The site on the archaeal DNA recombination and repair protein Rad51-like C-terminal domain-containing protein poses a problem of mixed chemistry. Its helices place leucines, methionines and other nonpolar side chains beside positively charged ones, so a binder faces both surface that avoids water and groups that are costly to take out of it.

Target sequence: MIRLALDKNPEQYSDENLSSIMKIIELNTLNSIMFSDPFLKTIFLNKLILKTNTPIFYLDFDLLYSGYVTSNIISLRNGVTLYRPTKDDWIKTLKTILLKLSENKSMLIMDSLNGLFNLHNEKKDAGRLINSYIMLLSCVAKMSNSCIVLSSITRKKNDEGWALSITGRHVIESNK

Starting nanobody (VHH) sequence: EVQLVESGGGLVQAGGSLRLSCVASGITLEDNLMAWYRQPPGNERDWVATILPKLILYADSVKGRFTVSRDNAKNTLYLQMNSLEPEDTATYYCWDLDNLIWGQGTLVTVSS

Backbone model:
Amino acid sequence: MIRLALDKNPEQYSDENLSSIMKIIELNTLNSIMFSDPFLKTIFLNKLILKTNTPIFYLDFDLLYSGYVTSNIISLRNGVTLYRPTKDDWIKTLKTILLKLSENKSMLIMDSLNGLFNLHNEKKDAGRLINSYIMLLSCVAKMSNSCIVLSSITRKKNDEGWALSITGRHVIESNK
Amino acid sequence: EVQLVESGGGLVQAGGSLRLSCVASGITLEDNLMAWYRQPPGNERDWVATILPKLILYADSVKGRFTVSRDNAKNTLYLQMNSLEPEDTATYYCWDLDNLIWGQGTLVTVSS
Repeated sequence: MIRLALDKNPEQYSDENLSSIMKIIELNTLNSIMFSDPFLKTIFLNKLILKTNTPIFYLDFDLLYSGYVTSNIISLRNGVTLYRPTKDDWIKTLKTILLKLSENKSMLIMDSLNGLFNLHNEKKDAGRLINSYIMLLSCVAKMSNSCIVLSSITRKKNDEGWALSITGRHVIESNK
Repeated sequence: EVQLVESGGGLVQAGGSLRLSCVASGITLEDNLMAWYRQPPGNERDWVATILPKLILYADSVKGRFTVSRDNAKNTLYLQMNSLEPEDTATYYCWDLDNLIWGQGTLVTVSS
């Protein structure tokens, strides 16, 4: 798993930096990208989509990207399948994604880890359960030479260097 | 209500074979994401295999030696374990991801 962090520095969103990040993403099965700003996250993910030629499965747990598509701020690229999972249909959606991701080289965008945790806010062991989803998706992605982009929202760094919410950091560290 | 019951564990010599069963009641397994996990003595649960209707995944440590299958008529998940090694010693658990239900486990001991 590769971990990247993007803050509000405009140079991090340049075409040059995007191209460098895209090369990293293409070489790695699981890519965790941490953002300090949810709107910059959405802009970055859209730029990534536009540079990608494979099918894309977009799991929109945060509903921000979907909102931009619905309001015509973003046009959905051909070959992108947008999912808006709910508590009631998440498992069915996961099973569909596992099958589709196994069939062809694709990109899976999980936007965001924070939203996925919110979907499981009533579960006693959400961290272990979410870790299981990521493990299965990674296994399947490896089989088809696909890649996964897992986005997350972080608070500003403090003296202790917090990069993610406590819950999101736990999931990433457990997968090491 | 909903239950998963594993069976078929026991003591076996290295190089031997066992078939584990997981019988479900209160649910139908046919379209569910089902998995086998194992917990070696003094260790955490490790993933072994996962089965969907059209997809089967194995951990690298068991690939080629273990086979998972599903018998929908008997509402039963199987794990065929061949070429067993002492490192395969563990309690084996069946898991239904759709319902988030674990079985009670069945102990497999592989002796040298």

Residues are numbered sequentially along each chain, not by an antibody scheme. Each round makes one swap in the incumbent, the best design so far, and is judged against it. Every structure here, and every gain, loss or lack of change in binding, is computed rather than measured.

## Round 1: Leu100Gly

Leu100Gly removes a CDR3 side chain that rests against the target's Lys123 and Leu129. The swap is predicted to weaken binding greatly and is dropped. Glycine keeps no steady contact, which suggests that this position needs a side chain able to reach the target.

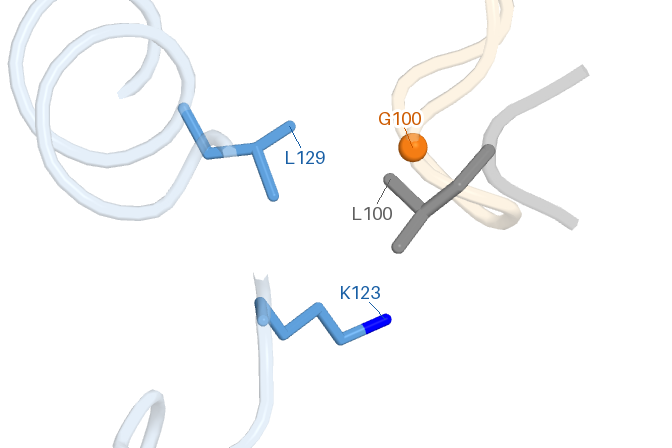
Leu100Gly, with the old side chain in gray, the new residue in orange, and the target's Lys123 and Leu129 in blue. Throughout, dashed lines are the polar contacts of just the one model drawn; the text follows the consensus of the predictions, so the two can differ.

## Round 2: Asp98Trp

Asp98Trp replaces the CDR3 aspartate that forms a salt bridge with the target's Lys95. Predicted affinity is much lower, and the incumbent stays. The variant cannot be placed reliably on the target; lost charge pairing is a likely cause, perhaps compounded by bulk.

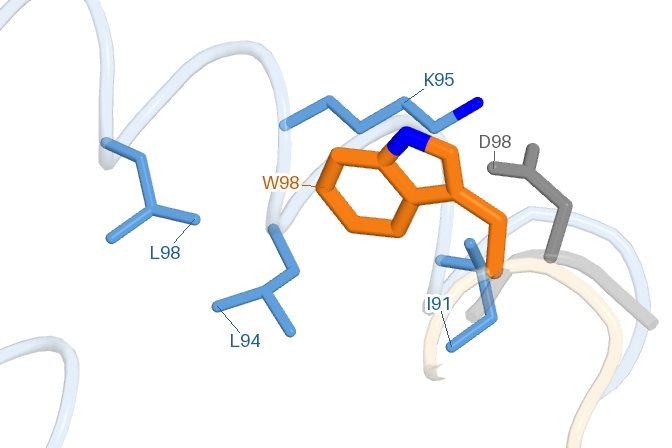
Asp98Trp beside the target's Ile91, Leu94, Lys95 and Leu98.

## Round 3: Leu33Asn

In CDR1, Leu33Asn alters a residue lying against the target's Lys95 and Leu136. It is predicted to destabilize the complex severely, so leucine remains. The resulting binding geometry is uncertain, but a polar amide probably suits this largely nonpolar patch poorly, even at similar size.

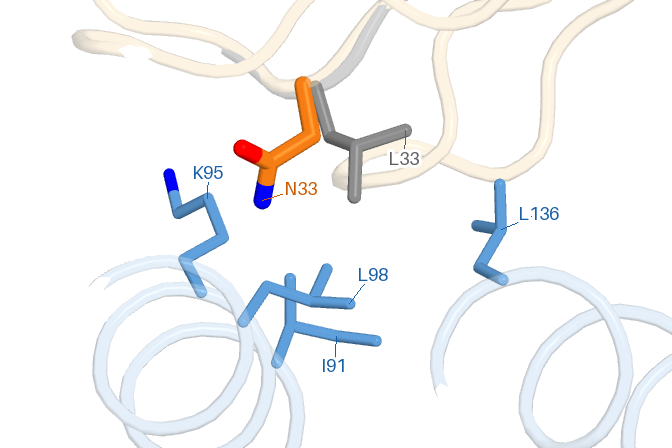
Leu33Asn laid onto the earlier design's pose, with the target's Ile91, Lys95, Leu98 and Leu136.

## Round 4: Asp98Gly

Asp98Gly deletes the side chain paired with the target's Lys95. Binding is predicted to weaken sharply, and Asp98 is retained. No dependable arrangement emerges. With both the largest and smallest residues faring badly, the missing carboxylate is the simplest shared explanation.

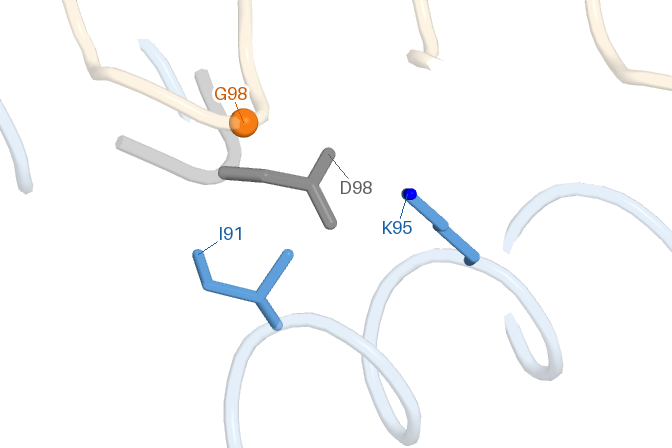
Asp98Gly near the target's Ile91 and Lys95.

## Round 5: Asn32Leu

Asn32Leu changes a CDR1 residue that only grazes the target's Lys95. Predicted affinity is higher, and the variant becomes the incumbent. Leucine is equally marginal against Lys95, while the binder's Leu33 loses contact with the target's Leu136. The contacts do not explain the gain.

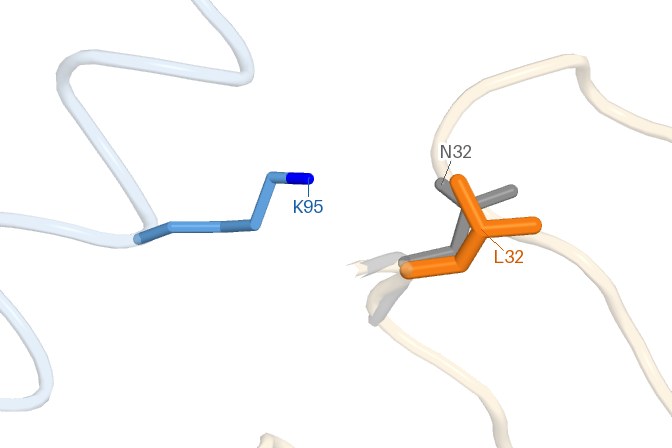
Asn32Leu next to the target's Lys95.

## Round 6: Leu57Phe

Leu57Phe enlarges a CDR2 side chain seated against the target's Cys139, Val140 and Met143. The swap is predicted to destabilize the complex greatly and is discarded. The variant has no trustworthy placement, possibly because a rigid ring cannot fit where leucine does.

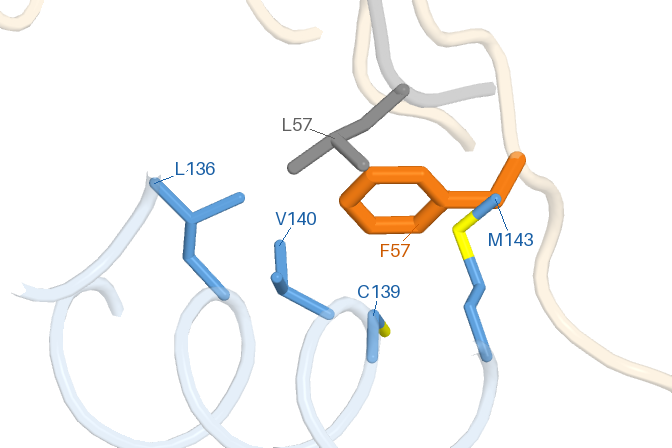
Leu57Phe with the target's Leu136, Cys139, Val140 and Met143.

## Round 7: Leu97Ile

In CDR3, Leu97Ile exchanges a leucine touching the target's Tyr133 for its isomer. Predicted affinity is lower, leaving the incumbent in place. Isoleucine merely brushes the target's Ile91, Tyr133 and Leu136. Branching nearer the backbone seems to spoil the close fit against the tyrosine.

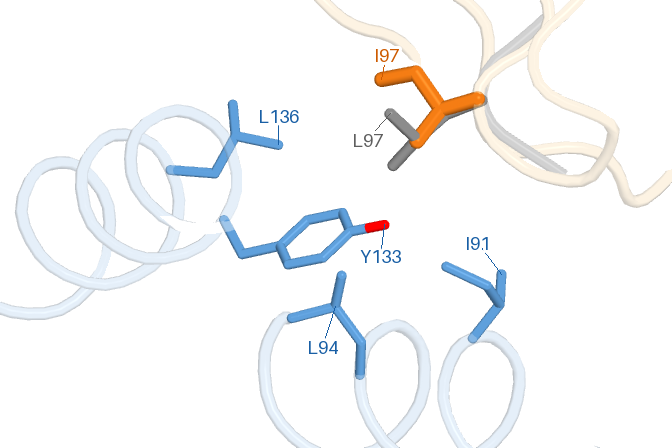
Leu97Ile among the target's Ile91, Leu94, Tyr133 and Leu136.

## Round 8: Leu52Asp

Leu52Asp puts a negative charge where a CDR2 leucine meets the target's Lys95 and Leu98. This is predicted to weaken binding drastically and is not kept. No binding mode is well defined. Despite the nearby lysine, losing nonpolar contact and burying a carboxylate probably cost too much.

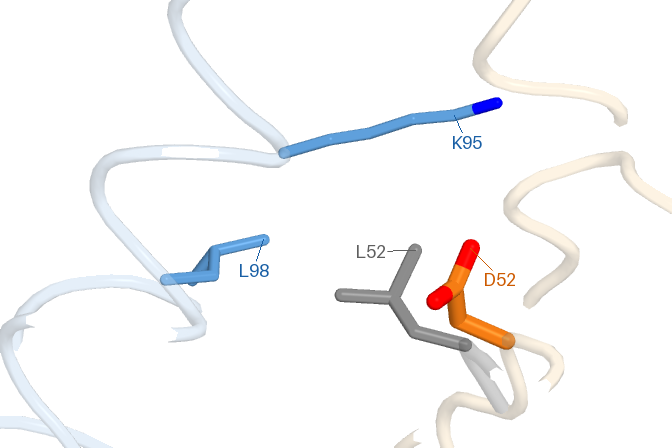
Leu52Asp beside the target's Lys95 and Leu98.

## Round 9: Leu55Phe

Leu55Phe introduces a ring at a CDR2 position contacting the target's Leu98. Predicted affinity is far lower, so Leu55 stays. The variant's position on the target is unresolved; as at binder position 57, shape may matter more than added hydrophobic area.

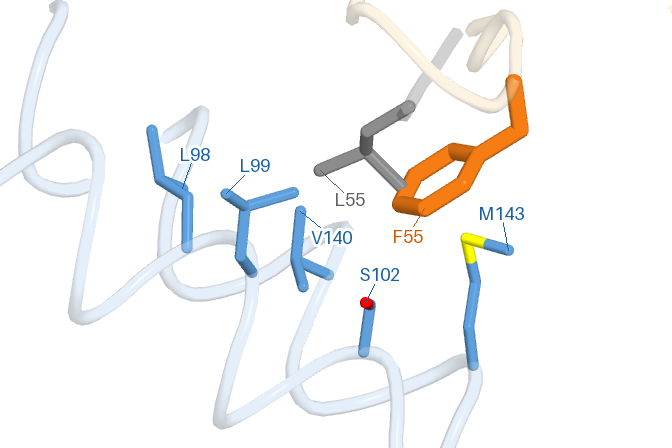
Leu55Phe with the target's Leu98, Leu99, Ser102, Val140 and Met143.

## Round 10: Leu100Asp

Leu100Asp substitutes an acid for the leucine lying against the target's Lys123 and Leu129. The swap is predicted to strengthen binding and joins Asn32Leu in the incumbent. Aspartate keeps the Leu129 contact and forms a salt bridge with the target's Arg128, while the binder's Leu33 regains the target's Leu136. Unlike glycine, aspartate appears to more than repay the lost nonpolar surface through charge pairing.

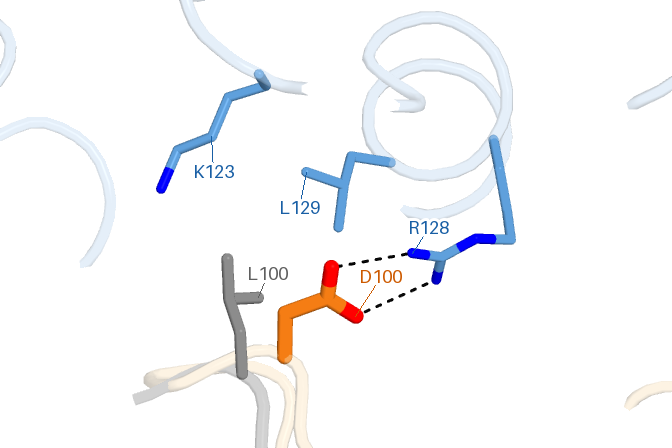
Leu100Asp near the target's Lys123, Arg128 and Leu129.

## Round 11: Lys54Arg

Lys54Arg preserves the charge of a CDR2 residue that leans on the target's Leu99. Predicted affinity is essentially unchanged, and lysine is kept. Arginine only skims Leu99, suggesting that this particular contact contributes little.

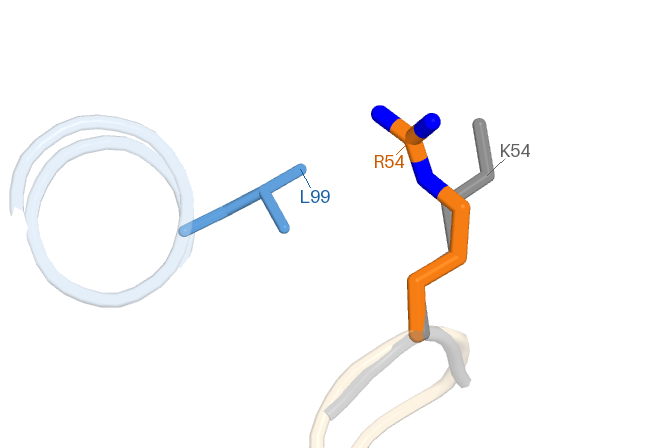
Lys54Arg beside the target's Leu99.

## Round 12: Asp100Pro

Asp100Pro replaces the aspartate that pairs with the target's Arg128 and touches its Leu129. It is predicted to destabilize the complex strongly, and the incumbent stands. No reliable pose results. Proline cannot form the salt bridge, and its constrained backbone may also distort CDR3.

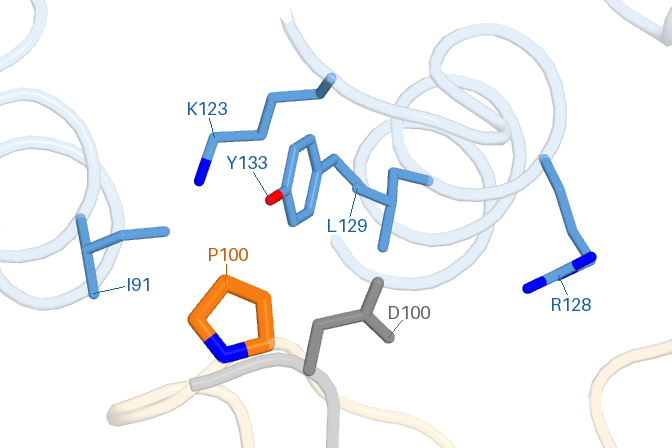
Asp100Pro with the target's Ile91, Lys123, Arg128, Leu129 and Tyr133.

## Round 13: Pro53Lys

Pro53Lys changes a CDR2 residue that has no persistent contact with the target. The swap is predicted to stabilize the complex and is carried forward. Lys53 now lies against the target's Leu99, as do the binder's Leu52 and Leu55, while its Lys54 lets go. The binder's Leu33 also reaches the target's Leu98. No new salt bridge appears, so the benefit may come from lysine's hydrocarbon stem and a loop freed to settle against the helix.

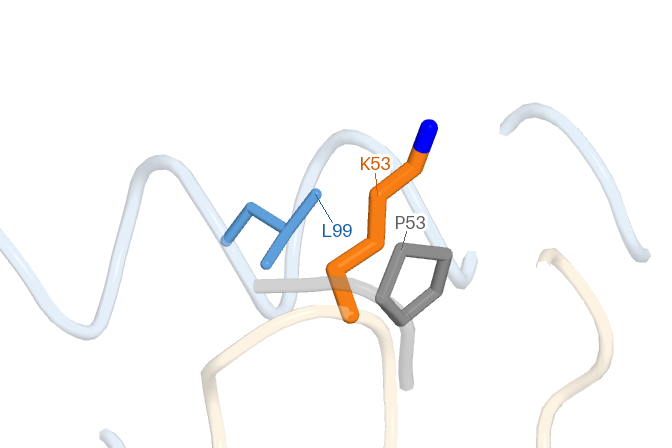
Pro53Lys next to the target's Leu99.

## Round 14: Leu52Tyr

Leu52Tyr places an aromatic residue where leucine now contacts the target's Lys95, Leu98 and Leu99. Binding is predicted to stay about the same, and the incumbent is retained. Tyrosine holds Lys95 and Leu99 but not Leu98. The binder's Leu33 loses the target's Leu136, and the binder's Leu55 loses the target's Leu99 and Ser102. The ring's broader surface may offset these losses.

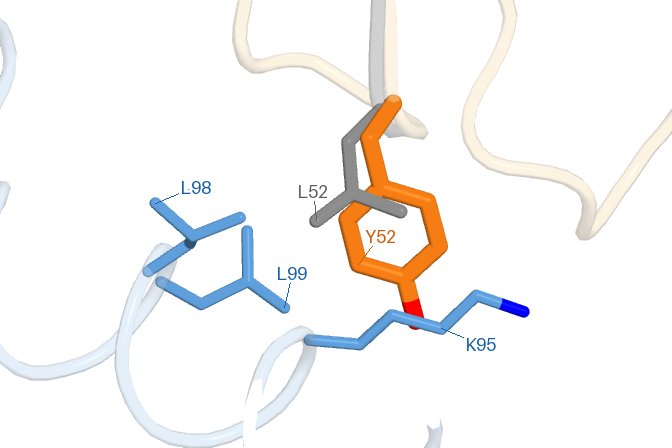
Leu52Tyr with the target's Lys95, Leu98 and Leu99.

## Round 15: Leu52Ala

Leu52Ala shortens the same leucine, which spans the target's Lys95, Leu98 and Leu99. Predicted affinity is lower, and the swap is set aside. Alanine makes no lasting contact. The binder's Leu57 gains the target's Met143, but the binder's Leu55 parts from Val140 and Met143, and Asp98 of the binder loses its close packing with the target's Lys95. Taken with aspartate and tyrosine, this suggests that position 52 needs a sizeable, mostly nonpolar side chain.

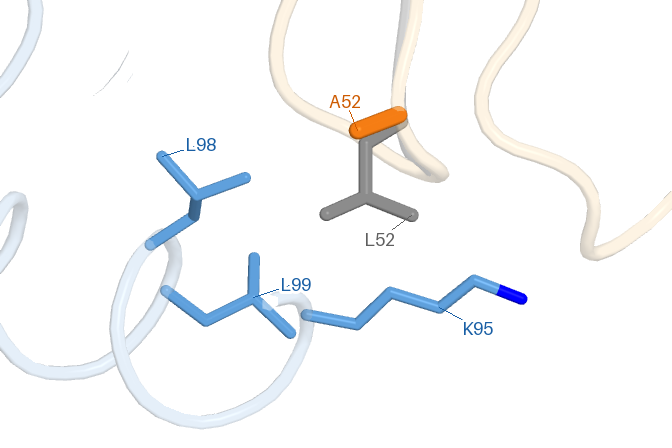
Leu52Ala with the target's Lys95, Leu98 and Leu99.

## The final design

The best design overall carries Asn32Leu, Pro53Lys and Leu100Asp. Its predicted affinity is much higher than that of the starting nanobody, and its interface is modelled with confidence.

Final sequence: EVQLVESGGGLVQAGGSLRLSCVASGITLEDLLMAWYRQPPGNERDWVATILKKLILYADSVKGRFTVSRDNAKNTLYLQMNSLEPEDTATYYCWDLDNDIWGQGTLVTVSS

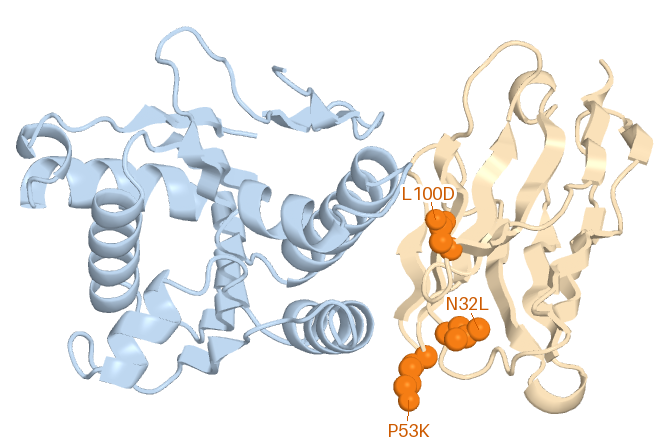
The whole final complex, with the target in pale blue, the binder in pale orange, and the side chains that differ from the start as orange spheres.

## What this target wants from a binder

The predictions favor a closely fitted nonpolar core. The binder's Leu33, Leu52, Leu55 and Leu57 cover the target surface around Leu98, Leu99, Leu136 and Val140, and its Leu97 meets the target's Tyr133. Leucine is unsurpassed at each among the residues tried, although position 52 tolerates tyrosine. The binder's Trp47, Thr50 and Trp95 extend the interface, and its Asp31 makes a backbone hydrogen bond with the target's Lys95, but these positions are untested.

Around this core, the predictions favor aspartates at binder positions 98 and 100, paired with the target's Lys95 and Arg128. They also prefer lysine to proline at binder position 53 and, for unclear reasons, leucine to asparagine at 32. They argue against phenylalanine at 55 or 57, isoleucine at 97, asparagine at 33, an acidic or very small residue at 52, and giving up either salt bridge.